A greasy protein surface edged with charge sets a binder two tasks at once: cover the nonpolar patches with nonpolar side chains, and meet each charge with its opposite. The target here is a DNA repair protein, also annotated as a prophage protein, from Pseudomonadota; the chain shown may be only one domain of it. Everything below, structures and outcomes alike, is an in silico prediction drawn from a model, not a measurement.

Target sequence: MPIKPLLSETYSENDILASAANILEEKFTQTPTFSSAAETKSFLQFKMAALEHETFCIMHLNSQHHLIEFEELFRGTINAAAVYPREVVKSVLAHNASAVILVHNHPSGVPEPSESDKTLTRSLKAALALIDVPVLDHIVVGKECVSFAERGLL

Starting binder, 90 residues: SAAAMERMINGHIAGILLVVRNLAKEPGSEENELLLLFFLKVLRVLKRRAKRMRESGGFSDEIADSLIDAIDDAKRKTRRELRRVRRELQ

Predicted structure:
Amino acid sequence: MPIKPLLSETYSENDILASAANILEEKFTQTPTFSSAAETKSFLQFKMAALEHETFCIMHLNSQHHLIEFEELFRGTINAAAVYPREVVKSVLAHNASAVILVHNHPSGVPEPSESDKTLTRSLKAALALIDVPVLDHIVVGKECVSFAERGLL
Amino acid sequence: SAAAMERMINGHIAGILLVVRNLAKEPGSEENELLLLFFLKVLRVLKRRAKRMRESGGFSDEIADSLIDAIDDAKRKTRRELRRVRRELQ
């Protein structure tokens, strides 16, 4: 949608916010790279803001680390039994991803990684390494974001 | 819910600031000027929502003040970028 009409007073608050979400998403698909943890955290905080359930997602990246797709894989309590490496590998291959960032949210707002999160990350990292796809980070999204890489947990 | 509204406000702030930072890497354009003006409109809407949530009791004063401060900071950064873009268009 062109932006100039959106500056008029004929749009409701809900219409403005919905248009903002669409425009921001369009700009993120045009953004060439997620080169820093700060940029990645900002994107993920936007993408996961509306989620009311614990959700596990993958950022599929190409060889230049441009976003191919942000995919929701599992909704519900996250643990190693709920997220199957086989399904993650199938999805990564289907997207032709060269690298990934693992993502999930804590609706409580507390972004501290659980032991279950750490176990799952190790399992997926090992599985994806077999097909030469690095896990660049795992981001836990709460009120703030926590990076596994920054914490030395990757 | 109040938690969902807080997350929505923070998500939009984060998204706007990321785009504003990326625009700073580009030459100014009329399209970027319009986008920055729209972001200011969005931030005003978010601020009204935060204030209404405080008045209704949905946000504590602490939460509302924190969100309003973040919105005002985002407005300052967006206005700074808008001034840069306008200078380059002249």

On the target, Ile3, Leu6, Leu7, Ile16, Leu17, Ala20, Ile23, Leu24 and Phe28 offer nonpolar surface, while Glu13, Lys27, Glu39 and Lys143 supply charge. The binder meets them mostly with its first two helices. Every edit is made in the binder, and each design starts from the incumbent, the design with the best prediction so far. The starting binder is the first incumbent.

The first design combines L34E and F39L, both in helix 2. Leu34 rests on the target's Ile3, and Phe39 on its Leu24. The L34E, F39L variant is likely to bind the target about as well as the incumbent, which stays. Glu34 now lies against the target's Lys4, while Leu39 only grazes Leu24. Opposite charges at Lys4 may offset the lost nonpolar contact.

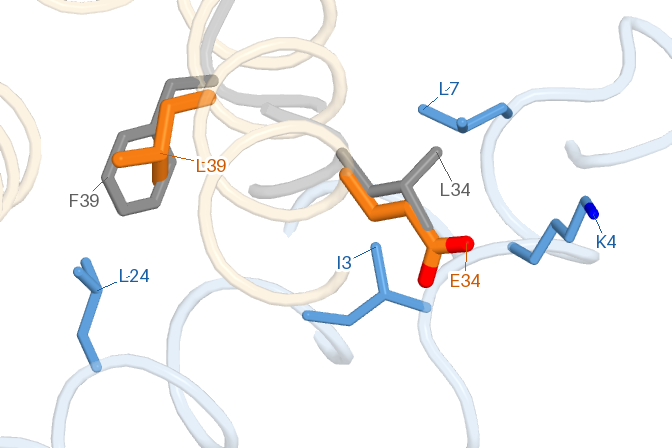
L34E and F39L near the target's Ile3, Lys4, Leu7 and Leu24, with the old side chains gray, the new ones orange and the target's residues blue. In every panel, a dashed line is a polar contact in that particular model; only those that persist from model to model count as bonds in the text.

The next design carries V19L and R52V. Val19, in helix 1, touches the target's Leu24, Lys27 and Phe28; Arg52, in helix 2, forms a salt bridge with its Glu13. Should both edits be made, recognition of the target is predicted to continue unaltered, and the incumbent stays. Leu19 keeps Leu24 and Lys27 but drops Phe28, and Val52 reaches nothing steadily. A new salt bridge from the binder's Glu31 to the target's Lys27 may compensate for the one lost.

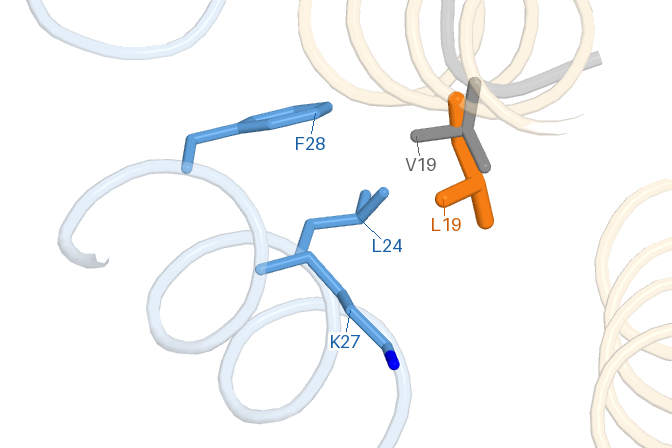
V19L beside the target's Leu24, Lys27 and Phe28.

Now K41L and V45H, both in helix 2. Lys41 hydrogen-bonds to the backbone of the target's Leu6, Leu7 and Ser8 and rests on Ile16; Val45 sits against Glu13 and Leu17. Variant K41L, V45H, scored against the target: a large predicted loss in affinity. The incumbent stays. The model gives no placement reliable enough to read new contacts from. Leucine's side chain cannot hydrogen-bond, which may be part of the problem, but the two edits are not separated.

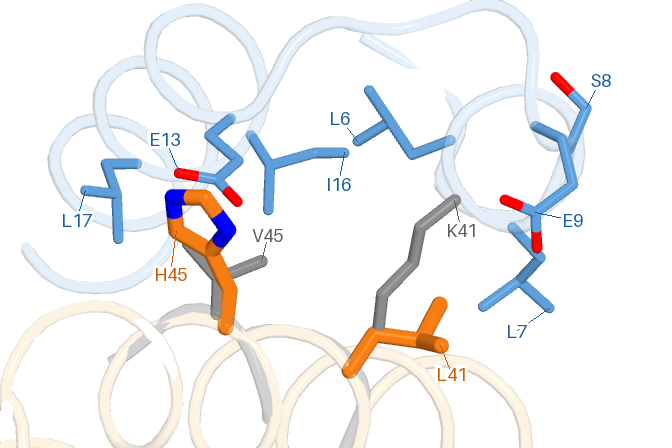
K41L and V45H, laid onto the earlier design's pose, near the target's Leu6, Leu7, Ser8, Glu9, Glu13, Ile16 and Leu17.

L18Y in helix 1 is joined by F38Q in helix 2. Leu18 touches the target's Phe28, Glu39, Ser42 and Phe43. Phe38 is in the thick of the nonpolar surface, against Ile3, Leu6, Ile16, Ser19, Ala20 and Ile23. The interaction between the target and this variant suffers badly, by prediction, and the incumbent stays. With no dependable pose, the new contacts are unknown. A polar glutamine is probably a poor match for so nonpolar a setting, though L18Y may share the blame.

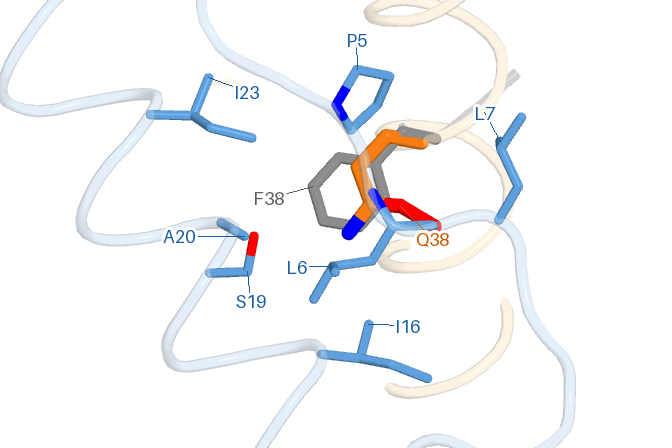
F38Q and the target's Pro5, Leu6, Leu7, Ile16, Ser19, Ala20 and Ile23.

Three helix 1 edits follow: R7E, N10R and V19A. Arg7 touches the target's Ala49 and hydrogen-bonds to its backbone, Asn10 only brushes Gln45, and Val19 covers Leu24, Lys27 and Phe28. The R7E, N10R, V19A variant is likely to bind the target about as well as the incumbent, which stays. Glu7 still meets Ala49, Arg10 lies along Lys143, and Ala19 keeps only Phe28. New contacts from the binder's His12, Asn22 and Leu23 may make up for the smaller side chain at 19.

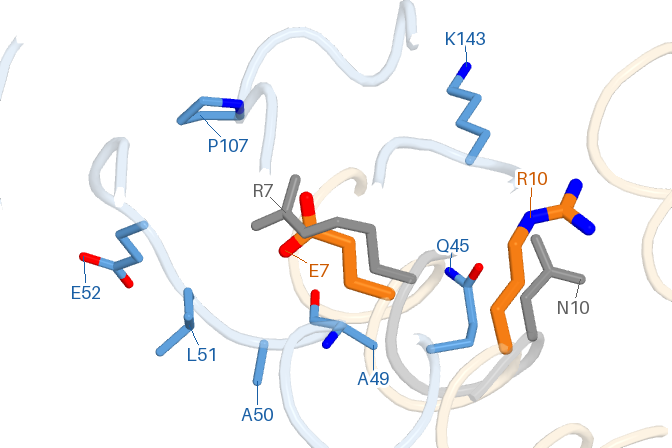
R7E and N10R around the target's Gln45, Ala49, Ala50, Leu51, Glu52, Pro107 and Lys143.

The next pair is N10F, in helix 1, and K75M, in helix 3. Asn10 makes only slight contact with the target's Gln45, and Lys75 has no steady contact. Should these edits be made, recognition of the target is expected to stay as it is, and so does the incumbent. Phe10 also does little more than brush Gln45, and Met75 touches nothing steadily. Added bulk seems to bring little when it gains no new contact.

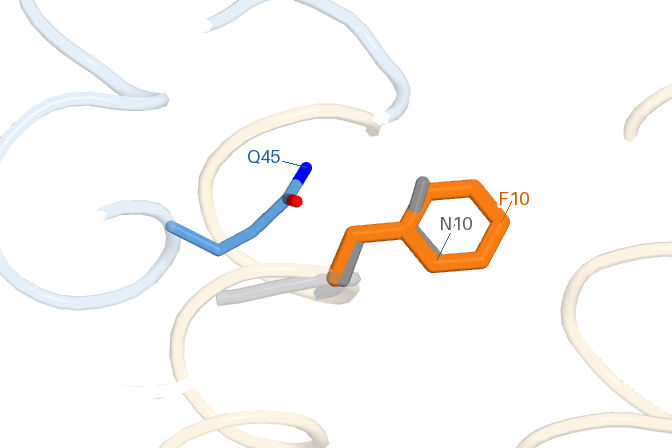
N10F beside the target's Gln45.

Four edits come together here: E6K, A14M and V19I in helix 1, and K41E in helix 2. Glu6 forms a salt bridge with the target's Lys143, Ala14 touches Ser42 and Gln45, Val19 covers Leu24, Lys27 and Phe28, and Lys41 holds the backbone of Leu6, Leu7 and Ser8. Variant E6K, A14M, V19I, K41E, scored against the target: a steep predicted loss in affinity. The incumbent stays. Lys6 has no steady contact, Met14 keeps Ser42, Ile19 keeps Lys27 and Phe28, and Glu41 merely grazes Leu7 and Ile16. The lost salt bridge and backbone hydrogen bonds are plausible causes, but their shares are unknown.

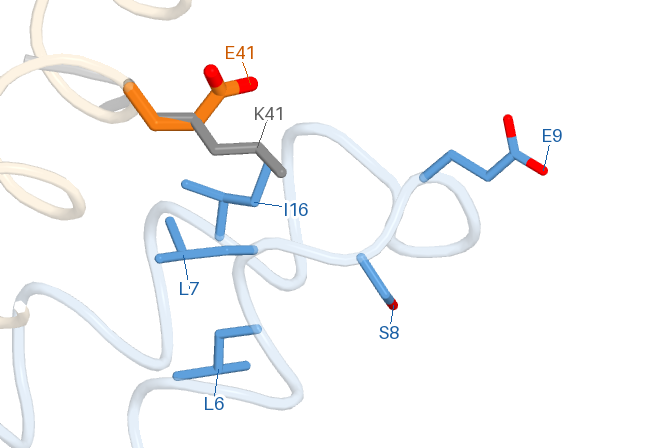
K41E near the target's Leu6, Leu7, Ser8, Glu9 and Ile16.

Helix 2 now takes F38R, K41R and R49E. Phe38 and Lys41 have the contacts already described; Arg49 pairs with the target's Glu13 and hydrogen-bonds to Asn14. The interaction between the target and the F38R, K41R, R49E variant is predicted to suffer severely, so the incumbent stays. Again the modelled pose is too uncertain to read. Placing a charge at 38, amid nonpolar residues, is a likely contributor, as is putting Glu49 near Glu13.

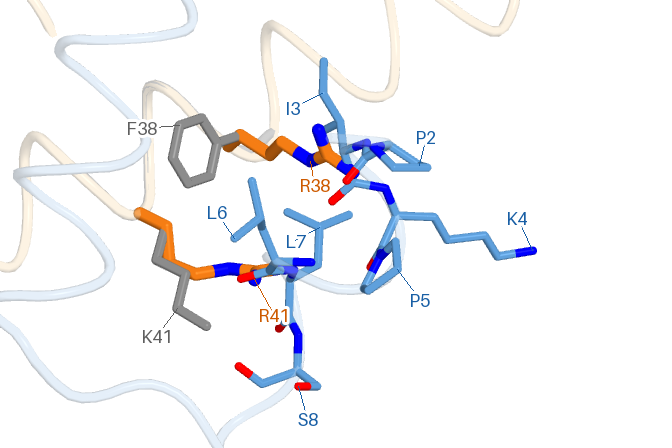
F38R and K41R, laid onto the earlier design's pose, near the target's Pro2, Ile3, Lys4, Pro5, Leu6, Leu7 and Ser8.

E6L and R21K both fall in helix 1. Glu6 forms its salt bridge with the target's Lys143, while Arg21 just brushes Glu39. The E6L, R21K variant is likely to bind the target about as well as the incumbent, which keeps its place. Leu6 has no steady contact, but Lys21 now forms a salt bridge with Glu39. One ion pair may be standing in for the other.

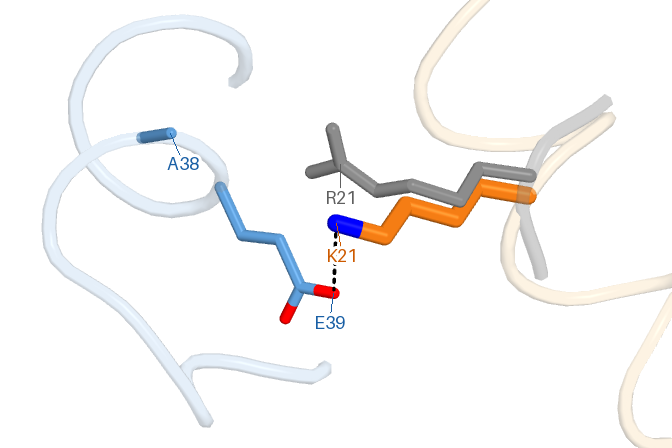
R21K beside the target's Ala38 and Glu39.

L18M and R21A are also in helix 1. Leu18 touches the target's Phe28, Glu39, Ser42 and Phe43, and Arg21 brushes Glu39. Should both be made, recognition of the target is predicted to hold level, and the incumbent stays. Met18 exchanges Ser42 for Phe34 and keeps the rest; Ala21 has no steady contact. Methionine, also nonpolar, seems an adequate stand-in for leucine.

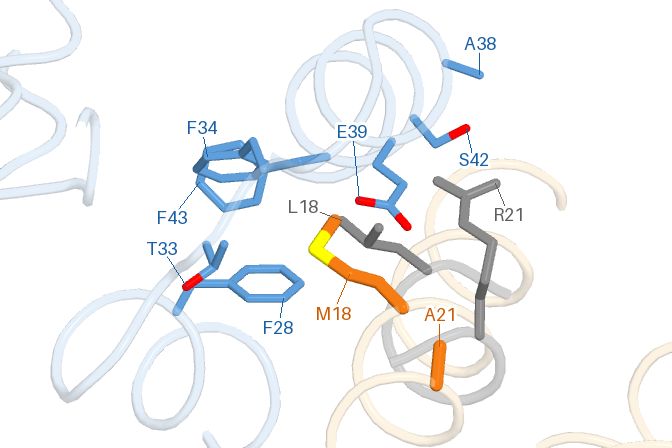
L18M and R21A near the target's Phe28, Thr33, Phe34, Ala38, Glu39, Ser42 and Phe43.

Next come H12F and L17G, again in helix 1. His12 lies only lightly on the target's Leu17, Ala20, Ala21, Leu24 and Phe46, and Leu17 of the binder has no steady contact. Variant H12F, L17G, scored against the target: a predicted gain in affinity. It becomes the incumbent. Phe12 settles firmly against the same five residues, while Gly17 touches nothing steadily. A larger nonpolar ring on a nonpolar patch probably helps, though L17G is not tested apart from it.

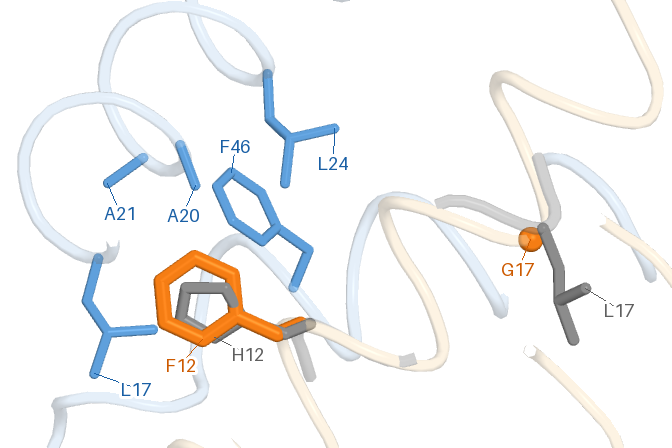
H12F and L17G near the target's Leu17, Ala20, Ala21, Leu24 and Phe46.

On this new incumbent, R7M and L18I change helix 1, K25R the following loop, and F38W helix 2. Arg7 hydrogen-bonds to the backbone of the target's Ala49 and Leu51, Leu18 touches Phe28, Glu39 and Phe43, Lys25 pairs with Glu39, and Phe38 keeps its nonpolar surroundings. The interaction between the target and this variant plainly suffers, by prediction, and the incumbent stays. Met7 rests on Ala49 and Lys143, Ile18 on Phe28, Ser42 and Phe43. Arg25 loses Glu39, which the binder's Arg21 picks up. Trp38 gains Leu7 but gives up Ser19 and Ala20; its extra bulk may fit less well.

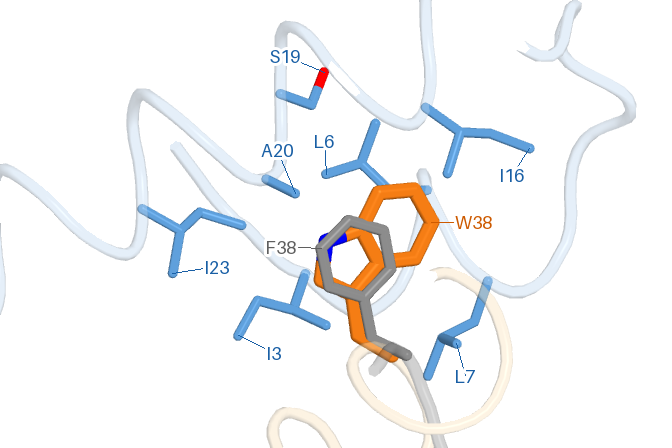
F38W among the target's Ile3, Leu6, Leu7, Ile16, Ser19, Ala20 and Ile23.

E6Q and L18R in helix 1 are combined with L35D and F38Y in helix 2. Glu6 now barely meets the target's Lys143, Leu18 touches Phe28, Glu39 and Phe43, Leu35 rests on Ile3, and Phe38 spans its usual nonpolar group. The E6Q, L18R, L35D, F38Y variant is likely to bind the target far less avidly than the incumbent, which stays. The model settles on no credible pose. Charges at 18 and 35, where nonpolar side chains had been, are the likeliest trouble.

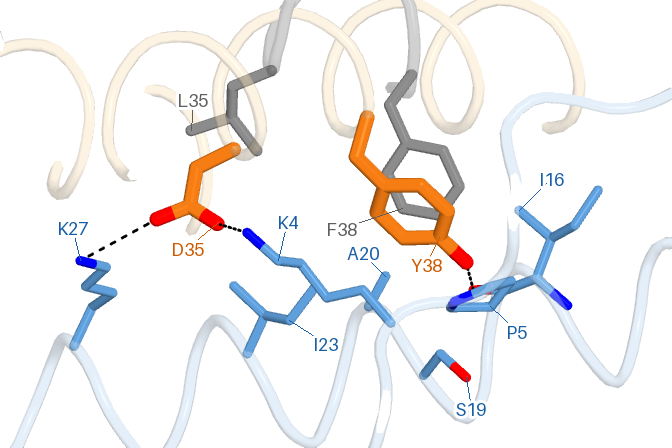
F38Y and L35D near the target's Lys4, Pro5, Ile16, Ser19, Ala20, Ile23 and Lys27.

R7K and A14L in helix 1 meet E31K and L35M in helix 2. Arg7 hydrogen-bonds to the backbone of the target's Ala49 and Leu51, Ala14 touches Ser42 and Gln45, Glu31 has no steady contact, and Leu35 rests on Ile3. Should these edits be made, recognition of the target is predicted to deteriorate, and the incumbent stays. Lys7 keeps contact with Ala49 but not the hydrogen bonds, Leu14 keeps only Gln45, and Met35 adds Ile23. Lys31 comes near the target's Lys27, where repulsion between like charges may contribute.

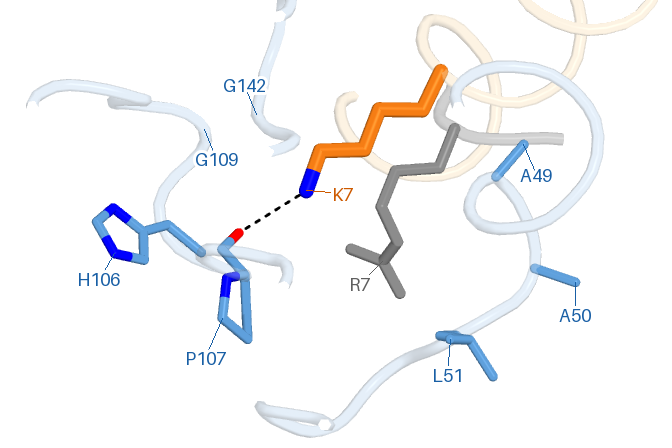
R7K near the target's Ala49, Ala50, Leu51, His106, Pro107, Gly109 and Gly142.

Three neighbors in helix 2 change next: L35F, L37F and F38Y. Leu35 rests on the target's Ile3, Leu37 on Leu7, and Phe38 on its nonpolar cluster. Variant L35F, L37F, F38Y, scored against the target: no predicted change in affinity. The incumbent stays. Phe35 adds Ile23 and Lys27, Phe37 keeps Leu7, and Tyr38 holds most of the old contacts while hydrogen-bonding to the backbone of Ile16. Tyrosine is still aromatic, which may be why it is tolerated here.

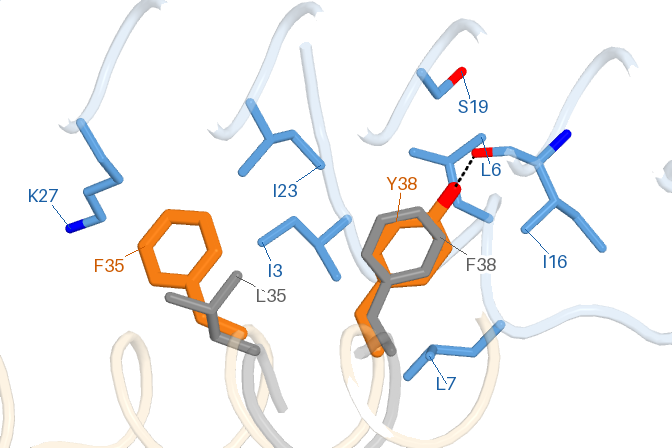
F38Y and L35F near the target's Ile3, Leu6, Leu7, Ile16, Ser19, Ile23 and Lys27.

N10L in helix 1, K25P in the loop and R49E in helix 2 make up the following design. Asn10 brushes the target's Gln45, Lys25 pairs with Glu39, and Arg49 pairs with Glu13 and hydrogen-bonds to Asn14. The interaction between the target and the N10L, K25P, R49E variant is predicted to benefit, and it becomes the incumbent. Leu10 lies against Lys143, Pro25 has no steady contact, and Glu49 sits near Glu13, a pairing of like charges. The binder's Ala4, Glu6 and Arg7 also gain contacts. These may outweigh the lost salt bridges, but no single edit can be credited.

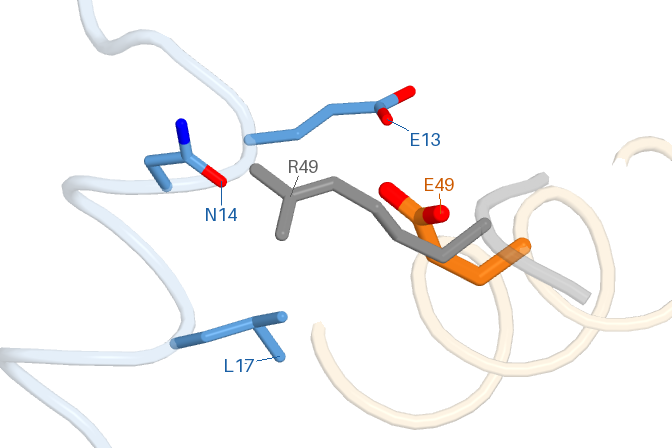
R49E near the target's Glu13, Asn14 and Leu17.

E6R and F12N in helix 1 are paired with L34Q in helix 2. Glu6 forms a salt bridge with the target's Lys143, Phe12 covers Leu17, Ala20, Ala21 and Leu24, and Leu34 touches Ile3 and Lys4. The E6R, F12N, L34Q variant is likely to bind the target far less avidly than the incumbent, which stays. Arg6 now faces Lys143 with like charge, Asn12 only skims Ala20 and Leu24, and Gln34 keeps both its contacts. Lost nonpolar cover at 12 and repulsion at 6 are both plausible reasons.

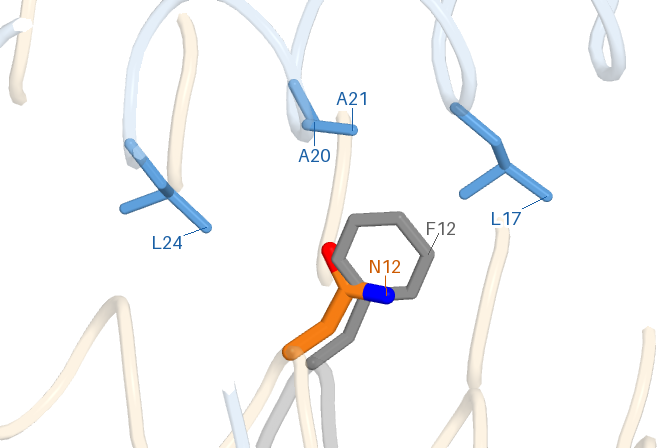
F12N near the target's Leu17, Ala20, Ala21 and Leu24.

The last design joins R21K in helix 1, G58E in a loop, and I63T and A70K in helix 3. Arg21 brushes the target's Glu39; the other three residues have no steady contact. Should all four be made, recognition of the target is predicted to improve, and this variant becomes the incumbent. Lys21 forms a salt bridge with Glu39, while Glu58, Thr63 and Lys70 still touch nothing steadily. The ion pair may help, but the contacts do not fully explain the gain.

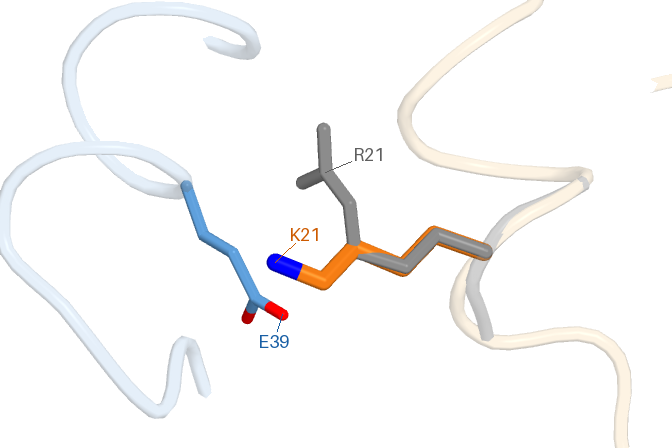
R21K beside the target's Glu39.

That leaves this last variant as the overall best, predicted to bind far better than the starting binder. It carries H12F, L17G, N10L, K25P, R49E, R21K, G58E, I63T and A70K.

Final binder: SAAAMERMILGFIAGIGLVVKNLAPEPGSEENELLLLFFLKVLRVLKREAKRMRESGEFSDETADSLIDKIDDAKRKTRRELRRVRRELQ

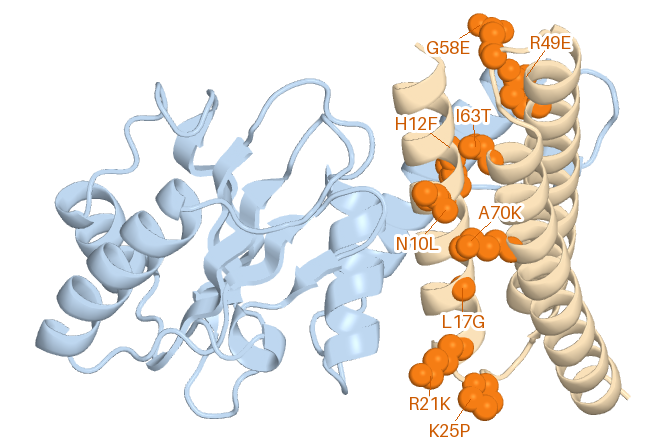
The whole final complex, with the target pale blue, the binder pale orange and the side chains that differ from the start shown as orange spheres.

What does this target want from a binder? The predictions favor an aromatic side chain at binder position 38, over the target's Ile3, Leu6, Ile16 and Ile23. Phenylalanine is the safest choice and tyrosine can serve, but glutamine and arginine appear only in designs with large predicted losses. They favor phenylalanine at 12, against Leu17, Ala20, Ala21 and Leu24, and a nonpolar residue at 18, where methionine holds level. At 35, leucine or phenylalanine suits the surface near Ile3; aspartate is a risk. Lysine at 41 looks valuable for its hydrogen bonds to the target's backbone: leucine, glutamate and arginine all come with steep predicted losses, though always alongside other edits.

Charge matters more unevenly. Near the target's Lys143, an acid at 6 is a sensible choice and a positive charge is best avoided, yet leucine there costs nothing visible when paired with R21K. Lysine at 21 can reach Glu39, but alanine is also tolerated. Arginines at 48 and 52 answer Glu13, although valine at 52 holds level in its one combination. Position 49 remains unsettled, since glutamate occurs in both a much weaker and a stronger predicted design. The broad lesson is to keep the nonpolar center covered, match charges at the edge, and treat any edit seen only in company as a lead to be tested alone.